# Reading an antibody interface on a bacterial sulfurtransferase

The surface covered by this antibody Fv was a mostly helical face of a sulfurtransferase from Gammaproteobacteria. It included a short loop and combined acidic side chains with hydrophobic patches.

Target sequence: MALEVNGKTIETDEEGYLINRADWNMEVAAAIAQAENLEMTETHWGLVEAVRNAYQKNRQHLSGNELVHMLGNHLTESAHETRKDVNAFLYKLFPHSPEKQLAKIAGLQKPLPADTE

Starting Fv: VH: QVQLVQSGAEVKKPGASVKVSCKASGYNFTRRYIHWVRQAPGQGLEWMGRIFPPNGDAKYAPRLQDRVTMTRDTSTSTVYMELSSLRSEDTAVYYCARLSRGDFGKEFVWGQGTTVTVSS VL: DVVMTQSPLSLPVTLGQPASISCKSSQSLDVLKGLAFLNWFQQRPGQSPRRLIYKGSTRDSGVPDRFSGSGSGTDFTLKISRVEAEDVGVYYCMQTLETRWTFGQGTRLEIK

Computed backbone of the complex, before any changes:
């Protein structure tokens, strides 16, 4: 599949993940967000940046649970917030799936399936 | 340091247009929306719209959408707000503004404001 | 759109006394418990607005500790513990929940 960005064709898989991560920039990210039918805000972009920074630091894909935990810590600067509250907030911003939508917009690989924990 | 520096004051007649510039520095221009807010003398703050510099995508307040256009020039890190068919009620100070990334807008930056006077 | 309603619109205060300004939103502004898309601005006469509070209750850099923000959901309050002469101006709440920012009408604070 493909996105059109500034007259250039950017390749994605059938779910919308980038084939080549080197294609990523803010214009490509905005095109992915538009394809996800999201009206982006500063908060959305802040979370996209947090996910990208975490990936650069960890050099690995995060599971769905690890992503929720990491973003909860990013959002509050406090360990007191529950996973349930963080997950509800993330679904408010990314209704289809925060894990998948964030990974797509951030230009990351498809996330690993959620653990049974 | 993040700065937004706006163009100078303007005096216009009714029916004319005005184009205000806002030059950004101290951050990656392509990473944040730039918003425009205006304030008529003695009145409150009114959001006019915002632009996403990477692709130029803009959203406008419904009251103004037929008269306002926001554009950008990425080579000069500058956004523009143009308001057409000016009326006396458009007399105001016009601000550009930006929230920072991370920590949900820990930094908030206003431009210095641009006074636009519409008088016959 | 999220409608922001301030009260009072005019607030005469005796120097050294506390002041309190209410801001109500038409929708919840909560992000998480204790964190909301609500800002407070001060505009002194003849100046650009200056942010005092963000995230509902966090003071911005350089803001005196006599200013505090509180509240959650749809109800928010800015308090000044002891009003000083330099506090004269108009105070605005602002939400950033949606793409379109919206502001309260402003509260003009004056010394009696």
């Amino acid at each position: 599949m493909a996105l059109e960005v500034n007259g250039k064709t950017i390749e994605t898989d059938e779910e919308g993940y980038l084939i080549n991560r080197a294609d990523w920039n803010m214009e490509v990210a905005a095109a992915i967000a538009q394809a996800e039918n999201l009206e982006m805000t500063e908060t959305h972009w802040g979370l996209v940046e947090a996910v990208r920074n975490a990936y650069q630091k960890n050099r690995q894909h995060l599971s769905g649970n690890e992503l929720v935990h990491m973003l909860g810590n990013h959002l509050t600067e406090s360990a007191h917030e529950t996973r349930k509250d963080v997950n509800a907030f993330l679904y408010k911003l990314f209704p289809h799936s925060p894990e998948k939508q964030l990974a797509k917009i951030a230009g990351l690989q498809k996330p690993l399936p959620a653990d049974t924990e | 340091q993040v700065q937004l520096v706006q163009s100078g004051a303007e005096v216009k007649k009714p029916g004319a247009s005005v184009k205000v510039s806002c030059k950004a520095s101290g951050y990656n221009f392509t990473r944040r929306y730039i918003h425009w807010v205006r304030q008529a003398p003695g009145q409150g703050l009114e959001w006019m719209g915002r632009i996403f510099p990477p692709n130029g995508d803009a959203k406008y307040a419904p009251r103004l959408q037929d008269r306002v256009t926001m554009t950008r020039d990425t080579s000069t890190s500058t956004v523009y707000m143009e308001l057409s068919s000016l009326r006396s009620e458009d007399t105001a100070v016009y601000y550009c503004a930006r929230l920072s990334r991370g920590d949900f807008g820990k930094e908030f930056v206003w431009g210095q404001g641009t006074t636009v006077t519409v008088s016959s | 759109d999220v409608v922001m309603t301030q009260s009072p619109l005019s607030l005469p205060v005796t120097l050294g006394q506390p002041a309190s300004i209410s801001c109500k939103s038409s929708q919840s502004l909560d992000v998480l418990k204790g964190l909301a898309f609500l800002n407070w601005f001060q505009q002194r006469p003849g100046q650009s607005p200056r942010r005092l509070i963000y995230k509902g209750s966090t003071r911005d850099s350089g803001v005196p500790d006599r200013f505090s923000g509180s509240g959650s959901g749809t109800d928010f309050t800015l308090k000044i513990s002891r009003v000083e002469a330099e506090d004269v101006g108009v105070y605005y709440c602002m939400q950033t929940l949606e793409t379109r920012w919206t502001f309260g009408q402003g509260t003009r604070l004056e010394i009696k």

Numbering runs sequentially along each chain. Binder residues are marked VH or VL, and unmarked residues belong to the target. All structures and outcomes here were computed predictions, with nothing measured in a laboratory.

At the start, VH Y33 and VH F52 lay against W45, while VH K59, VH H35 and VH R101 met the acidic E39, E42 and E49, respectively. VH F104 and the first hypervariable loop of VL, CDR-L1, covered the patch around L75 and F89.

## Round 1: VH P54K and VH L99H

Together, VH P54K and VH L99H ranked far lower than the start, which remained the running best. VH P54 in CDR-H2 had rested against M26, and VH L99 in CDR-H3 against E42. The variant could not be placed reliably on the target, so its contacts were unknown. Both replacements made nonpolar positions more polar, but neither could be blamed individually.

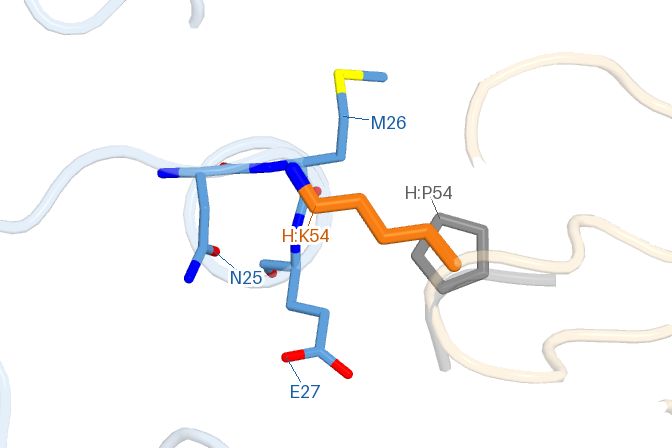
VH P54K, overlaid on the earlier pose near N25, M26 and E27, with the old side chain gray, the new one orange and target residues blue. The close-ups each come from a single predicted structure, whose polar contacts are dashed; the discussion ignores those that don't recur across predictions.

## Round 2: VL L32I

VL L32I was predicted to be tolerated, leaving the running best unchanged. The CDR-L1 leucine had touched L75, E81, D85, V86 and F89. Isoleucine, which branches nearer the backbone, touched L75, T76 and V86, while VL T99 gained a hydrogen bond to the M40 backbone. These gains and losses may have balanced.

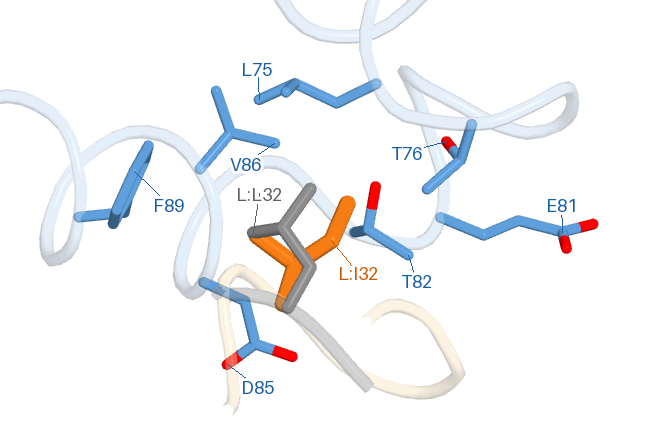
VL L32I among L75, T76, E81, D85, V86 and F89.

## Round 3: VH K59L and VH L99V

With VH K59L and VH L99V, predicted affinity was much lower, and the pair was dropped. VH K59 in CDR-H2 had formed a salt bridge with E39, and VH L99 had leaned on E42. No dependable binding arrangement emerged. Removing the charge, shortening the side chain beside E42, or both could have been responsible.

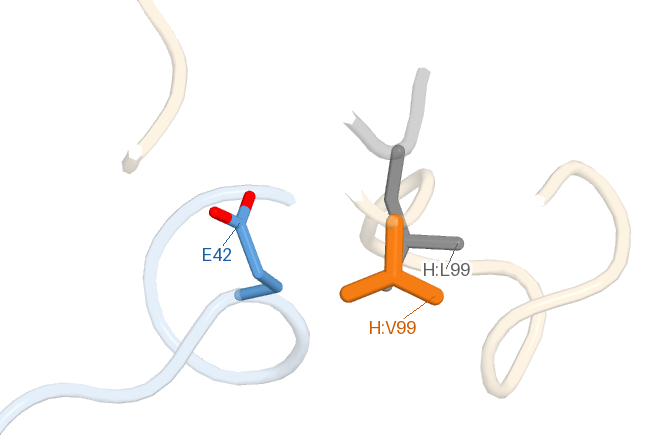
VH L99V beside E42.

## Round 4: VL K33I and VL L97D

The combination of VL K33I and VL L97D was predicted to be damaging and was not kept. VL K33 had hydrogen-bonded to E81 through its backbone, whereas VL L97 in CDR-L3 had no consistent target partner. The variant's placement was uncertain. Losing a positive charge and adding a negative one may have suited this acidic surface poorly.

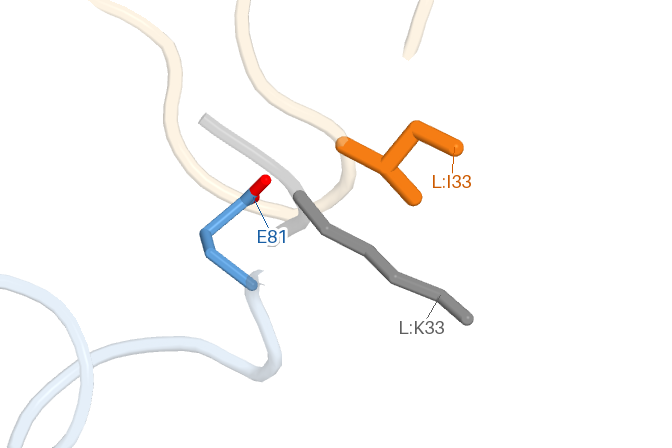
VL K33I beside E81.

## Round 5: VL F37L

VL F37L ranked about level with the running best and was not adopted. The CDR-L1 phenylalanine had pressed against T43, which the smaller leucine only grazed. Close aromatic packing there therefore seemed dispensable in this background.

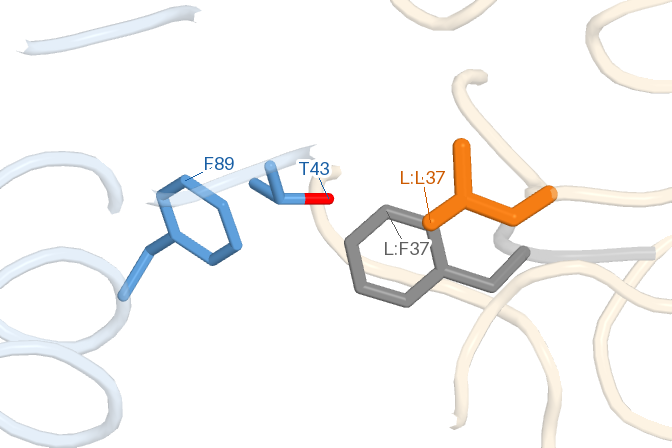
VL F37L near T43 and F89.

## Round 6: VL V31P

VL V31P was predicted to be advantageous and became the running best. Both valine and proline lay against F89, and elsewhere VH R101 gained contact with G46. Proline restricts backbone motion, so it may have steadied CDR-L1 in a suitable shape while preserving a nonpolar contact.

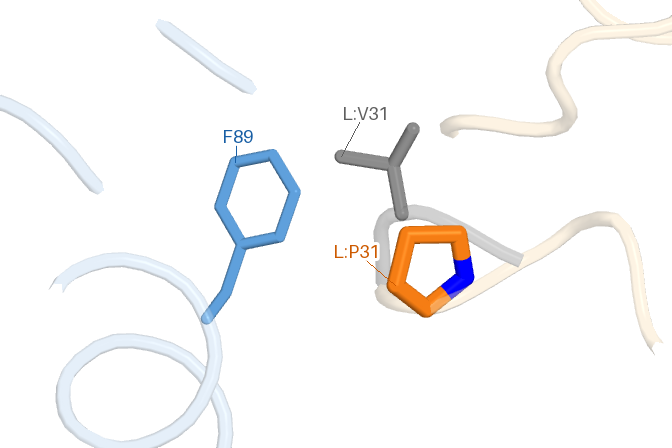
VL V31P beside F89.

## Round 7: VL L32I

Made this time beside VL P31, VL L32I ranked higher and was carried forward. Leucine had contacted L75, E81, D85, V86 and F89, whereas isoleucine contacted L75, T76 and F89. Unlike in round 2, isoleucine retained F89. The neighbouring proline may have altered its fit, although the narrower set of contacts did not itself explain the gain.

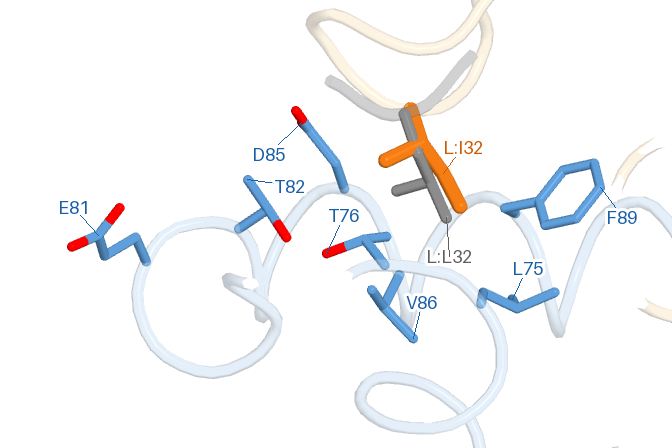
VL L32I with L75, T76, V86 and F89 nearby.

## Round 8: VH R32Y and VH P54V

VH R32Y with VH P54V gave much higher predicted affinity, and both entered the running best. VH R32 in CDR-H1 had bridged to E49 at the start but by now had no stable target contact, and tyrosine made none either. VH V54 met M26 and E27, as proline had. Elsewhere, VH R31 gained packing with M26 and VL T99 with E39, while the VH G102 backbone lost its hydrogen bond to H74. The loops may have settled differently, but neither replacement could be credited alone.

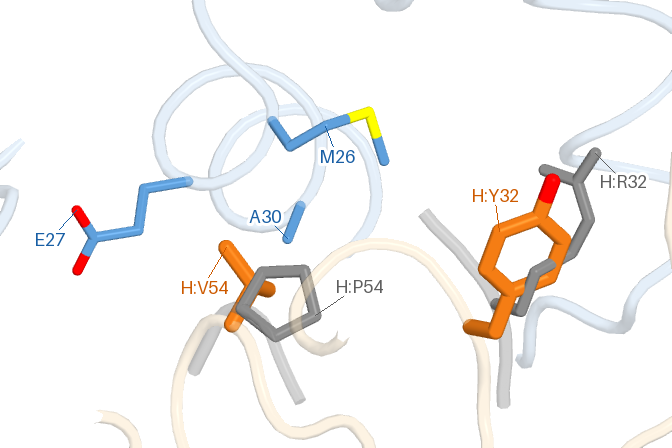
VH P54V and VH R32Y, shown with M26, E27 and A30.

## Round 9: VH N55W

VH N55W was predicted to be severely damaging and was discarded. The CDR-H2 asparagine had just brushed A30 and Q34, and with tryptophan the complex could not be modelled with confidence. The bulky indole probably lacked room against this helix: a light contact need not mean spare space.

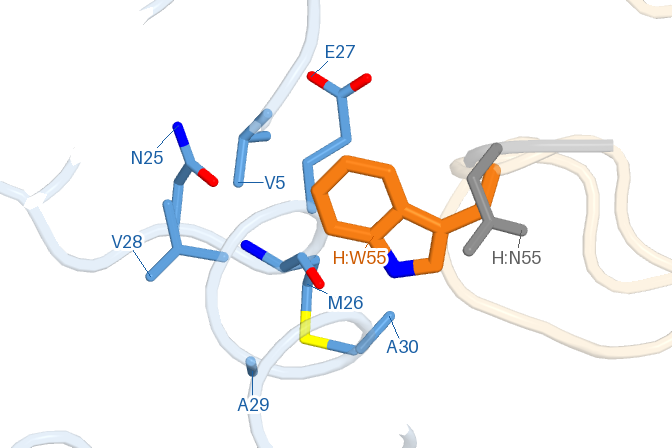
VH N55W, overlaid on the earlier pose near M26, E27, A29 and A30.

## Round 10: VH Y33L

Predicted affinity changed little with VH Y33L, so the running best kept tyrosine. This CDR-H1 residue had lain across M40, T41, E42 and W45, hydrogen-bonding to W45 and the M40 backbone. Leucine retained only the packing with T41 and E42, and VH R50 also lost its hydrogen bond to the M40 backbone. The contacts did not explain why these losses cost so little.

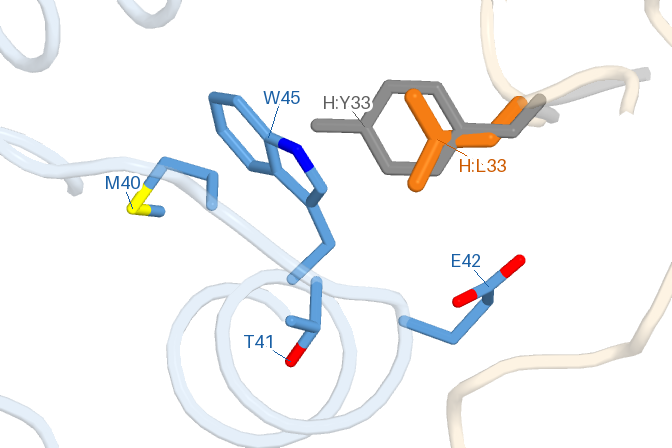
VH Y33L among M40, T41, E42 and W45.

## Round 11: VH R50I and VH K59T

The pair VH R50I and VH K59T ranked far lower and was set aside. In CDR-H2, VH R50 had hydrogen-bonded to the M40 backbone and VH K59 had rested against E39. Isoleucine merely skimmed E42, and threonine found no lasting partner.

Packing also disappeared between VH Y33 and M40, VH F52 and A30, and VH L99 and E42. New contacts from VH F104 to T43 and L47, and from VL I32 to T76, did not compensate. Since the VH R50 hydrogen bond had been lost harmlessly in round 10, removing long, positive side chains near the acidic loop seemed a likelier cause than that bond alone.

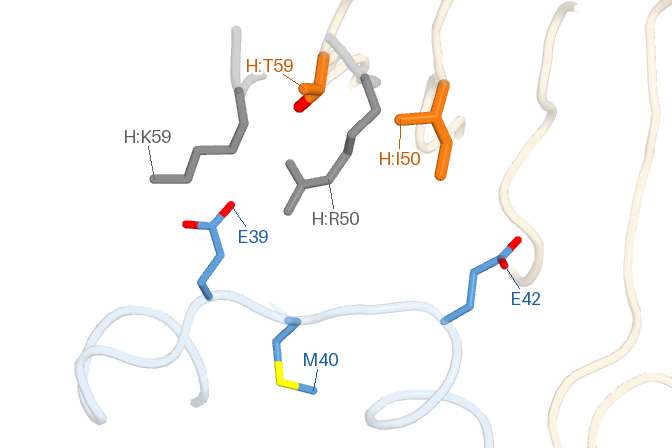
VH R50I and VH K59T near E39, M40 and E42.

## Round 12: VH L99K

VH L99K was predicted to be tolerated but was not retained. Lysine lay against E42 as leucine had, with no salt bridge evident, and the VH G102 backbone regained its hydrogen bond to H74. Lysine's hydrocarbon stem may have stood in for leucine. Histidine and valine had appeared here only in pairs, so their individual effects remained unknown.

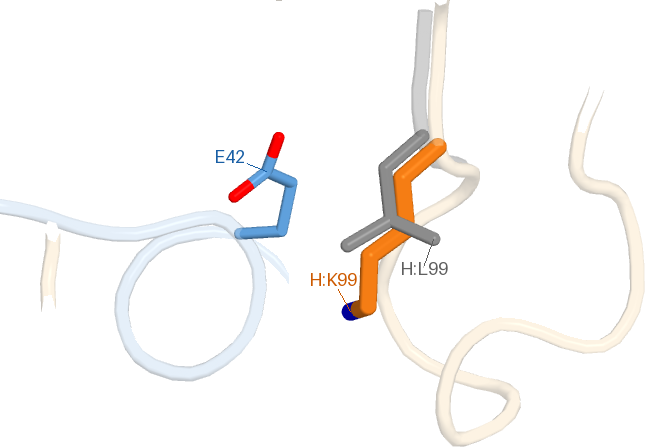
VH L99K beside E42.

## Round 13: VL I32L

The reversion VL I32L left the ranking essentially unchanged, and isoleucine stayed. Isoleucine now touched L75, V86 and F89, and leucine kept these while adding D85. Read alongside rounds 2 and 7, this suggested that both suited the patch and that isoleucine's advantage depended on the surrounding sequence.

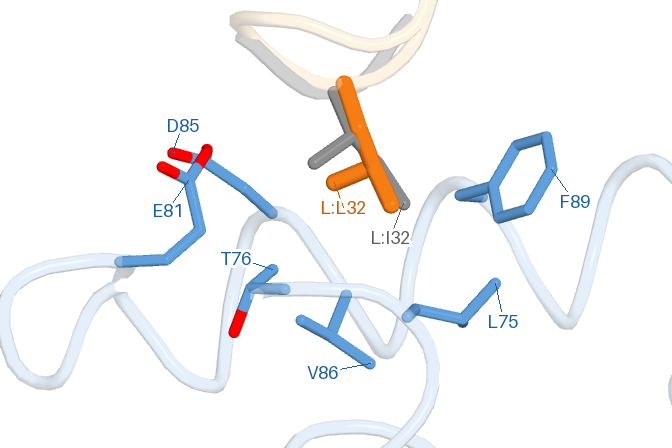
VL I32L among L75, D85, V86 and F89.

## Round 14: VH F104R and VL T99R

Predicted affinity fell sharply with VH F104R and VL T99R, and neither was kept. VH F104 in CDR-H3 had covered H74 and L75, while VL T99 in CDR-L3 had both touched and hydrogen-bonded to E39. The variant yielded no trustworthy pose. Arginine might have matched the L75 patch poorly or crowded the E39 loop, so an acidic target did not guarantee a benefit from added positive charge.

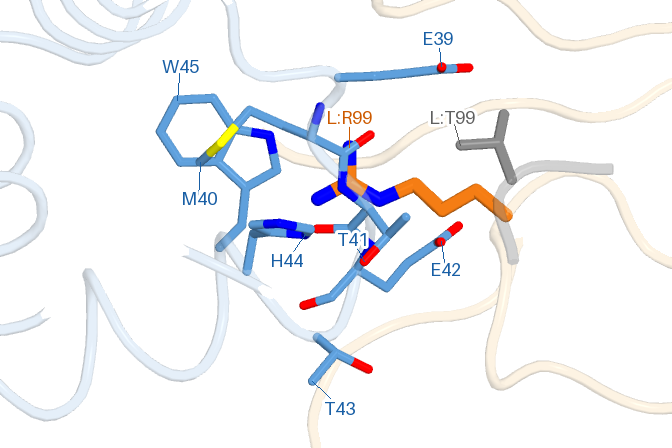
VL T99R, overlaid on the earlier pose near E39, M40, T41 and E42.

## Round 15: VH G102H

VH G102H ranked on a par with the running best and did not replace it. The CDR-H3 glycine had made glancing contact with E42, G46 and H74. Histidine had no persistent partner, though VL L35 gained contact with T76. The added ring apparently neither helped nor obstructed the interface.

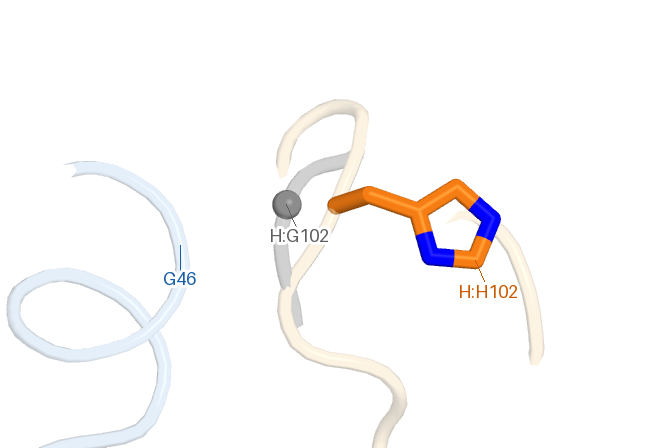
VH G102H, shown with G46.

## The overall best and what the target favored

The best design carried VL V31P, VL L32I, VH R32Y and VH P54V. It ranked far higher than the start, and its interface was predicted with confidence.

Final Fv: VH: QVQLVQSGAEVKKPGASVKVSCKASGYNFTRYYIHWVRQAPGQGLEWMGRIFPVNGDAKYAPRLQDRVTMTRDTSTSTVYMELSSLRSEDTAVYYCARLSRGDFGKEFVWGQGTTVTVSS VL: DVVMTQSPLSLPVTLGQPASISCKSSQSLDPIKGLAFLNWFQQRPGQSPRRLIYKGSTRDSGVPDRFSGSGSGTDFTLKISRVEAEDVGVYYCMQTLETRWTFGQGTRLEIK

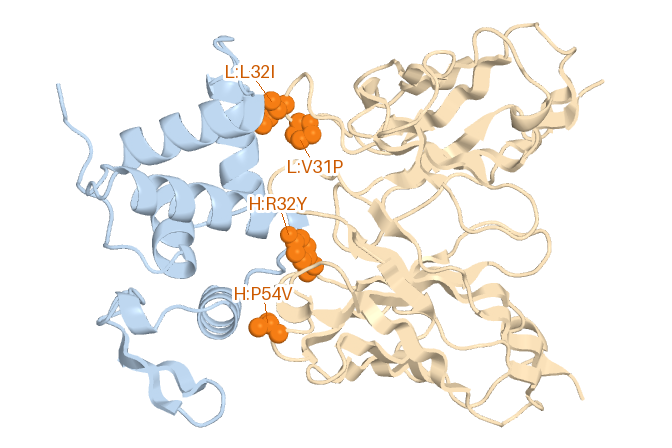
The whole final complex, with the target pale blue, the binder pale orange and side chains differing from the start as orange spheres.

On the hydrophobic patches, the predictions favored nonpolar side chains. VL P31 and VL I32 met the L75, V86 and F89 patch, where leucine served about as well as isoleucine in the final background, and VH F104 covered H74 and L75. Around M26 sat VH R31, the aromatic VH F52 and the compact VH V54, the last favored jointly with VH Y32.

Along the acidic stretch, the favored design kept basic residues and hydrogen-bond donors: VH R50 at the M40 backbone, VH K59 and VL T99 at E39, VH H35 at E42, and VH R101 at E49. The roles of VH H35, VH F52 and VH R101 rested on modelled contacts alone. VH Y33, VH L99, VH G102 and VL F37 each tolerated a single replacement.

The predictions argued against tryptophan at VH 55, against paired changes that removed positive charge, as in rounds 3, 4 and 11, and against combining VH P54K with VH L99H or VH F104R with VL T99R. Overall, they favored keeping the charged partners of the acidic loop while making modest changes of shape over the hydrophobic patches.